How does a small protein grip a surface that mixes greasy patches with charged side chains and exposed backbone? That is the problem posed by this site on a CdiI immunity protein domain-containing protein from Pseudomonas. Burying nonpolar surface pays, but each polar group covered along the way needs a partner to replace the water it loses.

The target sequence: MKPKPNMMPLIGLLFVFNIENVCDEKREEVIVSKKINIDSELSELFDVLLKSEFLRYPPGAQDKYIEIINYYLKVGGSFDDLFEGMDTYFDQSIHDQRHFMEVLLSCLKCYQSENAPES

The starting design, a 90-residue minibinder: VSRRQNLRRQLIKGLYILMVHLPGGFDVTLDPDPSDSDDVDYVLDKILENGSTEIIAETDDAIYRVTIAIDEDDNLVFSEPELLRELPAN

Folding the sequences together gives this model.
């Protein structure tokens, strides 16, 4: 029987957006400046605030984050538990949590491919 | 932001990161449970009182110990997981 991945580690991945984690006016200004329900602005927000920390994780941990997100998107599960556990600086509510996670997944995969050697 | 609140933030973030960095993957149970505020506050109090504490992480096939300490800059430092025991396969 396959183990069901625990969604709660995703709180750590997204902790950069938690109001308790942002101590710096410039980061807060970036977060509130983006329309998180517009894909290109959300992707830019991840690029600026999430990308470098994600890439510093060991490759195995990077893969585990991606696997968790992919699992819950594939099985049609809710991300309510994740978003209820976070207090974020987002200026507006997330209209579609699953779409938010789809954009995040796409970004994480892109970051990994940008660091892959071509040869 | 108070010293306690800053360290509490670091503790919660570090516990969630630990859950993905342990050998054995995704089926991890921590003692303390990072989603339980009483567990987090108990562990934080132990760290503040003693300068460090030990926590237990259990996966499907092993139990690990991790030491959490405060360094001179008021940052929490998590040790490498120490294998305590392998669990039998079911």
């Amino acid at each position: 029987m396959k183990p069901k991945p625990n969604m709660m580690p995703l709180i750590g991945l997204l902790f950069v957006f938690n109001i308790e984690n942002v101590c710096d006016e410039k980061r807060e200004e970036v977060i509130v400046s983006k329309k998180i329900n517009i894909d290109s602005e959300l992707s830019e927000l991840f690029d600026v605030l999430l990308k470098s920390e994600f890439l510093r994780y060991p490759p195995g941990a990077q893969d585990k984050y991606i696997e968790i997100i992919n699992y819950y998107l594939k099985v049609g599960g809710s991300f309510d538990d994740l978003f209820e556990g976070m207090d974020t600086y987002f200026d507006q509510s997330i209209h579609d949590q699953r779409h938010f996670m789809e954009v995040l997944l796409s970004c994480l995969k892109c970051y990994q491919s940008e660091n892959a050697p071509e040869s | 932001v108070s010293r306690r609140q800053n360290l509490r933030r670091q503790l919660i973030k570090g516990l969630y990161i630990l859950m993905v960095h342990l050998p054995g993957g995704f089926d991890v149970t921590l003692d303390p449970d990072p989603s339980d505020s009483d567990d987090v506050d108990y562990v934080l109090d132990k760290i503040l009182e003693n300068g460090s504490t030990e926590i237990i992480a259990e996966t499907d096939d092993a139990i690990y110990r991790v030491t959490i300490a405060i360094d001179e800059d008021d940052n929490l430092v998590f040790s490498e997981p120490e294998l305590l025991r392998e669990l039998p396969a079911n």

Every structure and outcome here is a model prediction, and experiments might tell a different story.

At the start, the binder's first helix carries R9, K13, Y16, I17, V20 and H21 across a stretch of the target that includes P9, F15, E53, Y57 and Y65. The loop after it rests F26 against the target's P5, K64 and E67. Mutations are always in the binder. Each variant is compared with the parent, the best design so far, and its mutations carry forward only if it comes out ahead.

Is the R9K, I17L variant better, worse or the same as the parent? Result: about the same in predicted binding. Lysine keeps the arginine's contacts with the target's F15 and N21 and adds a hydrogen bond to the backbone of E20. Leucine meets the target's Y57 just as isoleucine does. Both swaps preserve the chemistry, and the extra bond brings no clear net gain.

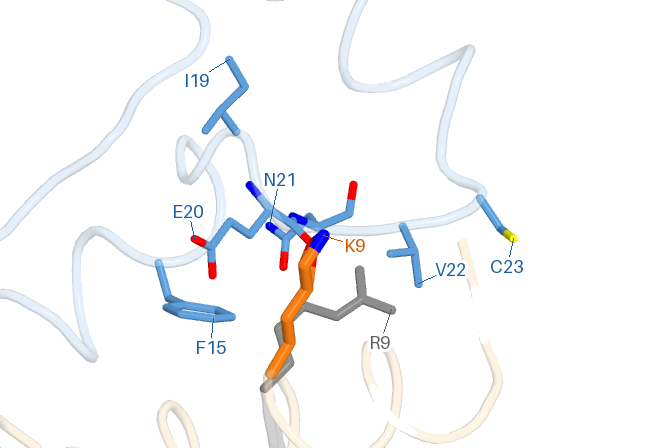
R9K near the target's F15, E20 and N21, with the old side chain gray, the new one orange and target residues blue. The close-ups each come from a single predicted structure, whose polar contacts are dashed; only those that persist from model to model count as bonds in the text.

True or false: V20E with G25W would impair recognition of the target? Result: true, predicted recognition suffers, and the model cannot place the binder reliably. The binder's V20 normally nestles against the target's P9 and Y65, while G25 only grazes K64. Burying a charge or crowding the loop with tryptophan could each be responsible.

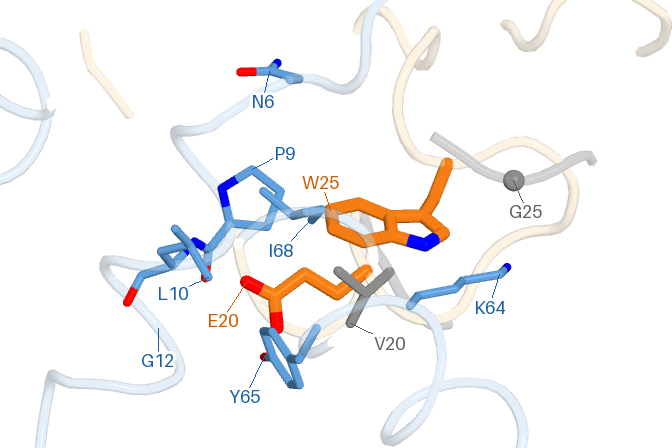
V20E and G25W overlaid on the parent's pose, near the target's P9, K64 and Y65.

Should R9K with G25D count as a downgrade? Result: no, a lateral move in the model. This time the lysine touches only the target's F15. The aspartate might seem a natural partner for the target's K64, but it stays as peripheral as the glycine and forms no salt bridge.

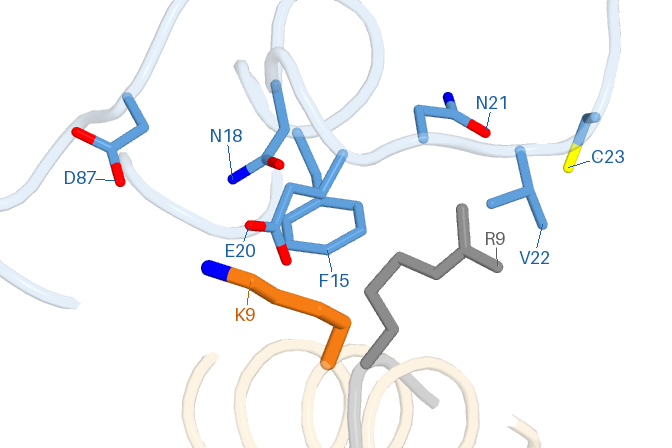
R9K near the target's F15, E20 and N21.

How does F26L with D27N compare with the parent? Result: better in predicted binding, so this becomes the parent. Leucine retains the phenylalanine's contacts with the target's P5, K64 and E67. Where D27 has no lasting contact, asparagine hydrogen bonds to the backbone of the target's K4 and N6, and the binder's G24 backbone now bonds to the target's K64. An amide can donate hydrogen bonds as a carboxylate cannot, which may help, though the mutations share the credit.

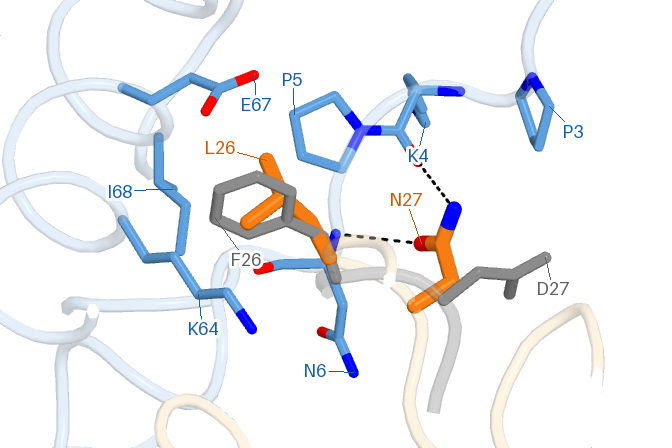
F26L and D27N near the target's K4, P5, N6, K64 and E67.

Would Q5P with P23G impair recognition? Result: yes, the prediction is worse. Neither position has much contact before or after, yet the pose shifts. Despite a new hydrogen bond from the binder's R9 to the target's N21, the binder's L22, G24 and L26 all let go of the target's K64. Proline in a helix and glycine in a loop may each disturb the backbone's shape.

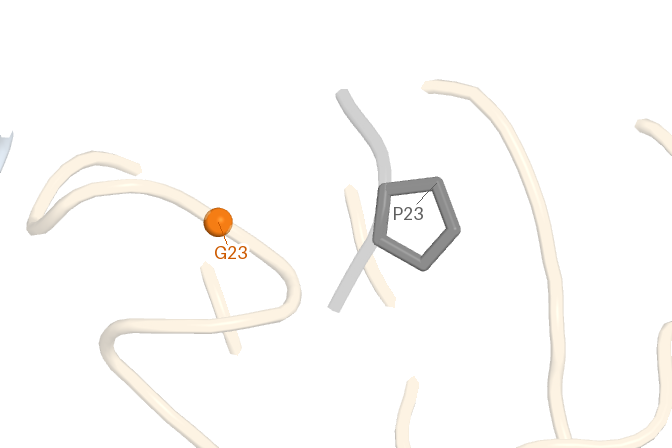
P23G, with the parent overlaid on the variant's pose and no target residue close enough to draw.

Is N27V a step down? Result: yes, a predicted downgrade, with no dependable pose. Valine's side chain cannot reproduce the asparagine's hydrogen bonds to the backbone of the target's K4 and N6. This mutation comes alone, so it directly supports asparagine here, probably because exposed backbone is poorly served by a greasy neighbor.

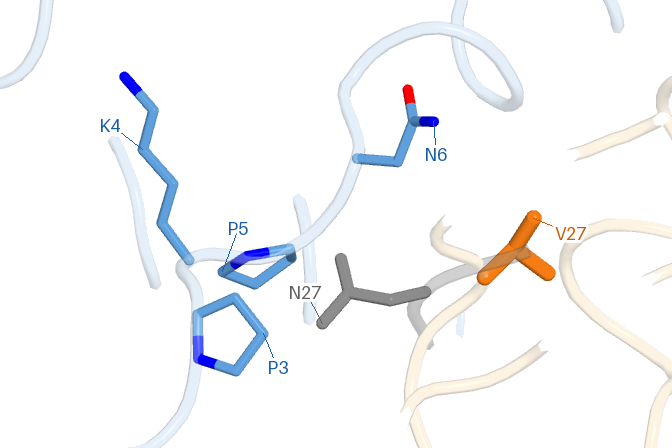
N27V near the target's P3, K4, P5 and N6.

Is M19Y with N27M better, worse or the same? Result: worse in the model, which settles on no convincing pose. Methionine again removes the amide at binder position 27, while tyrosine puts a rigid ring where the flexible M19 leans on the target's P9. Losing the amide may be enough, so the tyrosine is hard to judge.

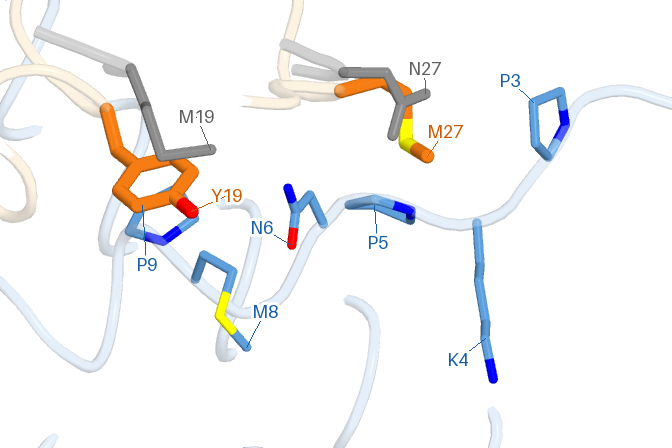
N27M and M19Y near the target's K4, N6, M8 and P9.

True or false: Y16L with N27I would hurt recognition? Result: true, and the predicted loss is large, leaving the placement uncertain. The parent's Y16 covers the target's M8, I11 and G12, and glycine, having no side chain, leaves room for a broad ring. Leucine plausibly fills that space less well, while isoleucine gives up the asparagine's hydrogen bonds.

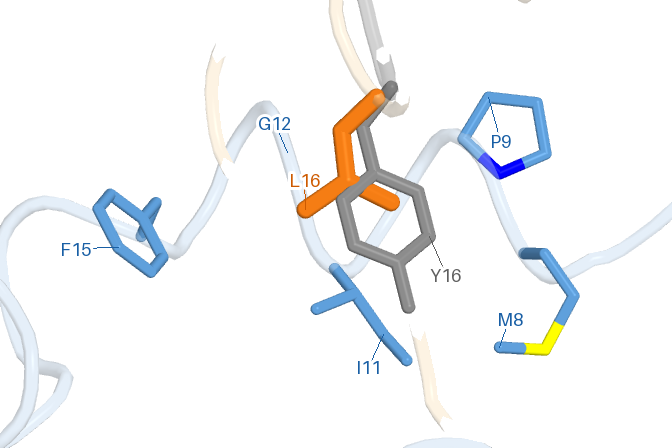
Y16L near the target's M8, I11 and G12.

Should V1F be considered a downgrade? Result: no, predicted binding is essentially level. The binder's terminal valine just brushes the target's C23, and phenylalanine finds no stable partner. Elsewhere, a few contacts come and go. Extra hydrophobic surface seems to achieve little without something to rest on.

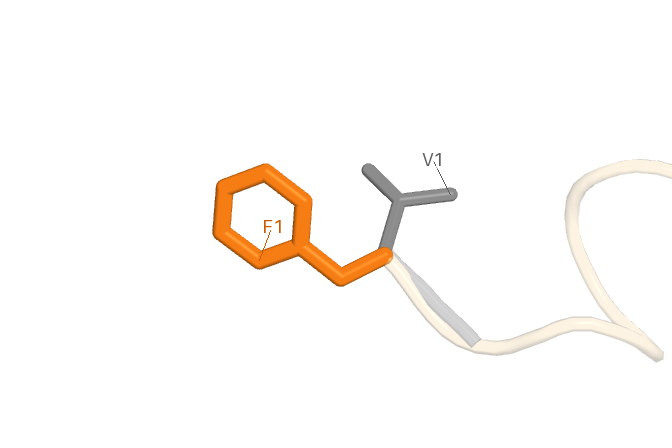
V1F, with the parent overlaid on the variant's pose and no target residue close enough to draw.

Where does Y16L with M19N stand against the parent? Result: lower in predicted binding, and without a trustworthy pose. Both mutations shrink side chains that cover the target's nonpolar stretch from M8 to G12, and asparagine also brings polarity next to P9. The binder's N27 is intact, which points to this patch mattering in its own right.

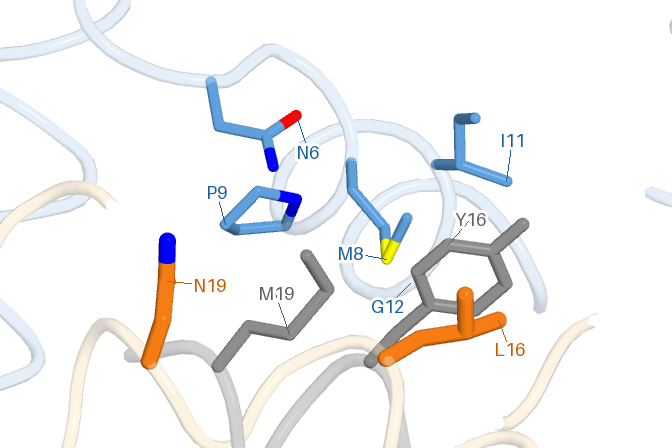
Y16L and M19N near the target's M8, P9, I11 and G12.

Would I17V impair recognition? Result: no, predicted recognition improves, and this is the new parent. Valine still touches the target's Y57 with one carbon fewer. The binder's L26 gains the target's I68, while the binder's Y16 slips off G12. The shorter side chain may let the binder seat more comfortably, although the contacts do not settle the reason.

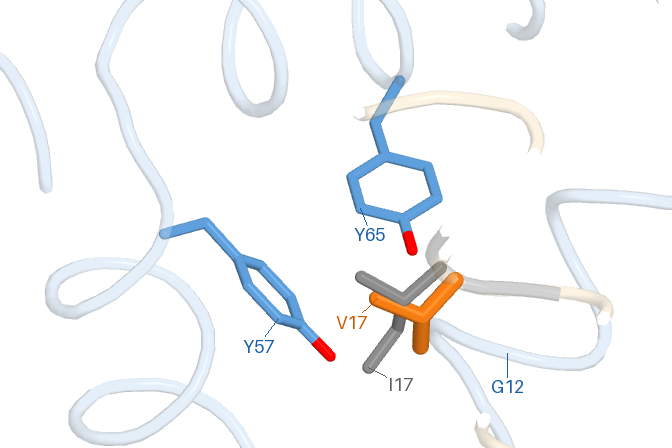
I17V near the target's G12, Y57 and Y65.

Is R9Y with V20R a downgrade? Result: yes, a large one in the model, which finds no reliable placement. The parent's R9 lies along the target's F15, E20 and N21, and its V20 is tucked among P9, A61, K64 and Y65. Either charge at binder position 20 has now accompanied a lost pose, suggesting a snug nonpolar site, though neither comes alone.

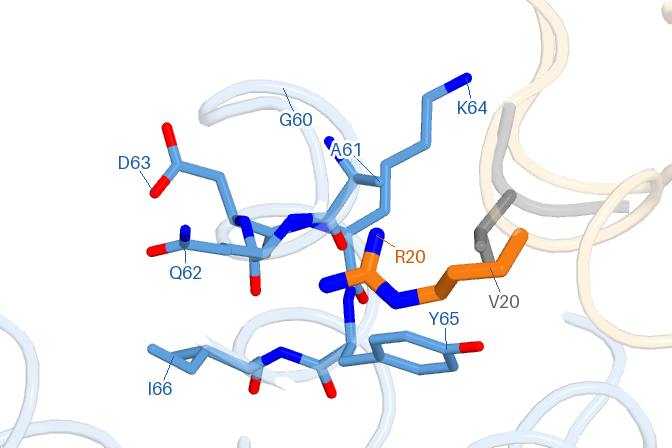
V20R overlaid on the parent's pose, near the target's A61, K64 and Y65.

Is M19T with L26M better, worse or the same? Result: far worse in predicted binding. Threonine touches the target's M8 instead of P9. Methionine keeps the leucine's partners, but the binder's G24 loses its backbone hydrogen bond to the target's K64. These modest changes do not fully explain so large a drop.

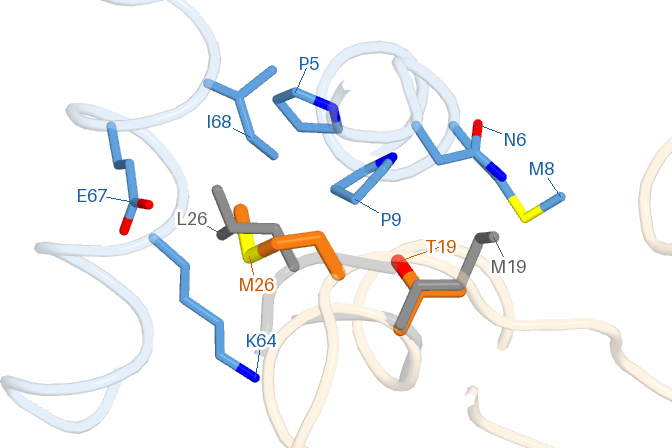
L26M and M19T near the target's P5, M8, P9, K64 and I68.

True or false: K13R with Y16L would weaken recognition? Result: true, according to the model. Arginine preserves the contact with the target's F15 and the salt bridge to E53, and adds a hydrogen bond to Y57. Leucine stays on the target's M8 and I11, trading P9 for G12. Every variant with Y16L so far has fallen behind, making the missing ring the likelier culprit.

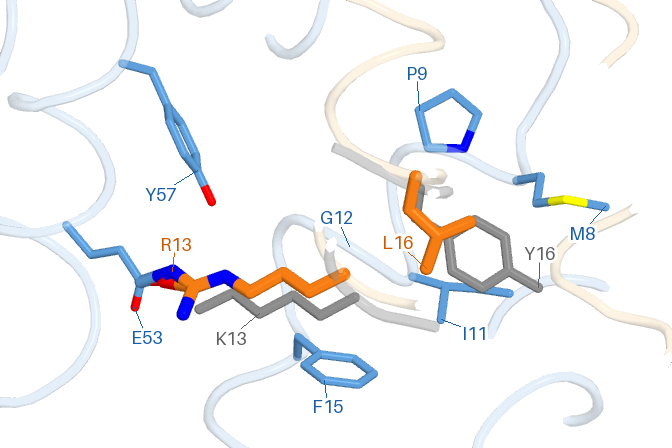
Y16L and K13R near the target's M8, I11, F15, E53 and Y57.

Should R9S with K13I count as a downgrade? Result: no, a predicted upgrade, and both mutations carry forward. Serine stays by the target's F15 and hydrogen bonds to N21. Isoleucine gives up the salt bridge to the target's E53 but touches both F15 and Y57. The binder's loop also loses its hold on the target's K64. Shorter, uncharged side chains may fit around F15 well enough to outweigh those losses.

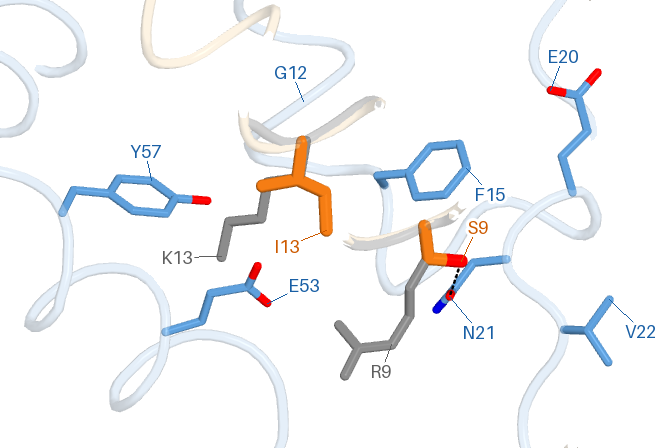
R9S and K13I near the target's F15, N21, E53 and Y57, with the parent overlaid on the variant's pose.

How does Y16F with V17F compare? Result: far worse in predicted binding. At binder position 16, the ring loses its hydroxyl and its contact with the target's P9. At 17, the bigger side chain reaches the target's P58 as well as Y57, while the binder's I13 loses Y57. Crowding would fit the earlier gain from valine, but the missing hydroxyl could matter too.

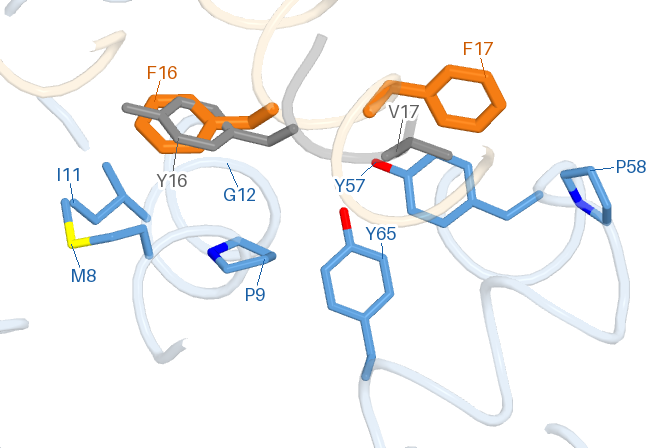
Y16F and V17F near the target's M8, P9, I11, Y57 and P58.

Would I13H with H21M impair recognition? Result: no, predicted recognition improves, and both mutations are kept. Histidine leaves the target's Y57 but lies against G12 and F15 and hydrogen bonds to E53, combining packing with a polar partner for the acid. Methionine offers the target's P58 a greasier neighbor. The binder's R8 also gains a salt bridge to the target's E20, and its S9 bonds to the backbone of E20 and V22. Neither mutation can claim the gain alone.

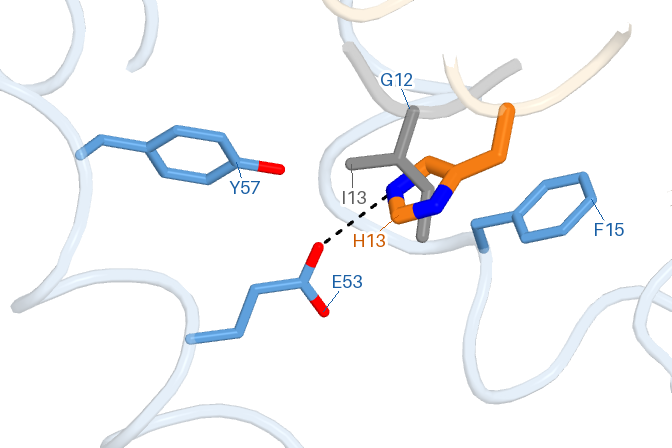
I13H near the target's G12, F15, E53 and Y57.

That variant is the best overall. It carries R9S, K13H, I17V, H21M, F26L and D27N, and is predicted to bind far better than the start, with a confidently modelled interface.

The final sequence: VSRRQNLRSQLIHGLYVLMVMLPGGLNVTLDPDPSDSDDVDYVLDKILENGSTEIIAETDDAIYRVTIAIDEDDNLVFSEPELLRELPAN

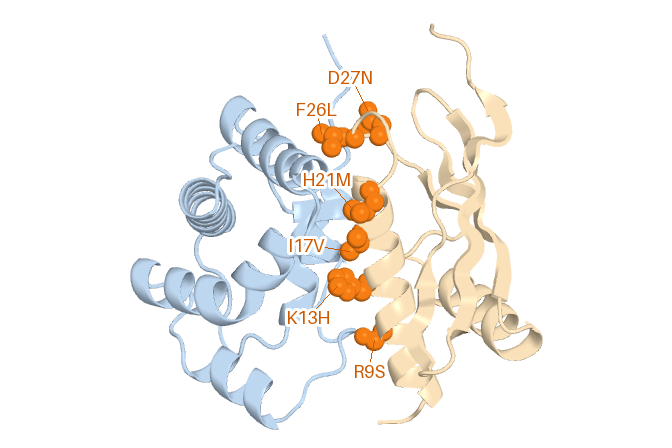
The final complex, with the target pale blue, the binder pale orange and side chains that differ from the start as orange spheres.

So what does this target want? The predictions favor a nonpolar center on the binder's helix: tyrosine at 16 over the target's M8, I11 and G12, methionine at 19 on P9, and compact valines at 17 against Y57 and at 20 between P9 and Y65. Methionine at 21 suits the target's P58.

Around that center, they favor well-placed polar groups. The binder's R8 pairs with the target's E20, a small serine at 9 serves N21 and the nearby backbone, and histidine at 13 bridges F15 and E53. In the binder's loop, leucine at 26 rests on the target's P5 and I68, asparagine at 27 meets the backbone of N6, and the backbone at 22 and 24 holds K64 in the final model.

The predictions discourage a hydrophobic residue at binder position 27, charge at 20, a bulky ring at 17, replacing Y16 or M19, and moving prolines into the helix or out of the loop. Of all these preferences, only valine at 17 and asparagine at 27 are supported by mutations made alone, so the rest remain inferences from paired changes and modelled contacts.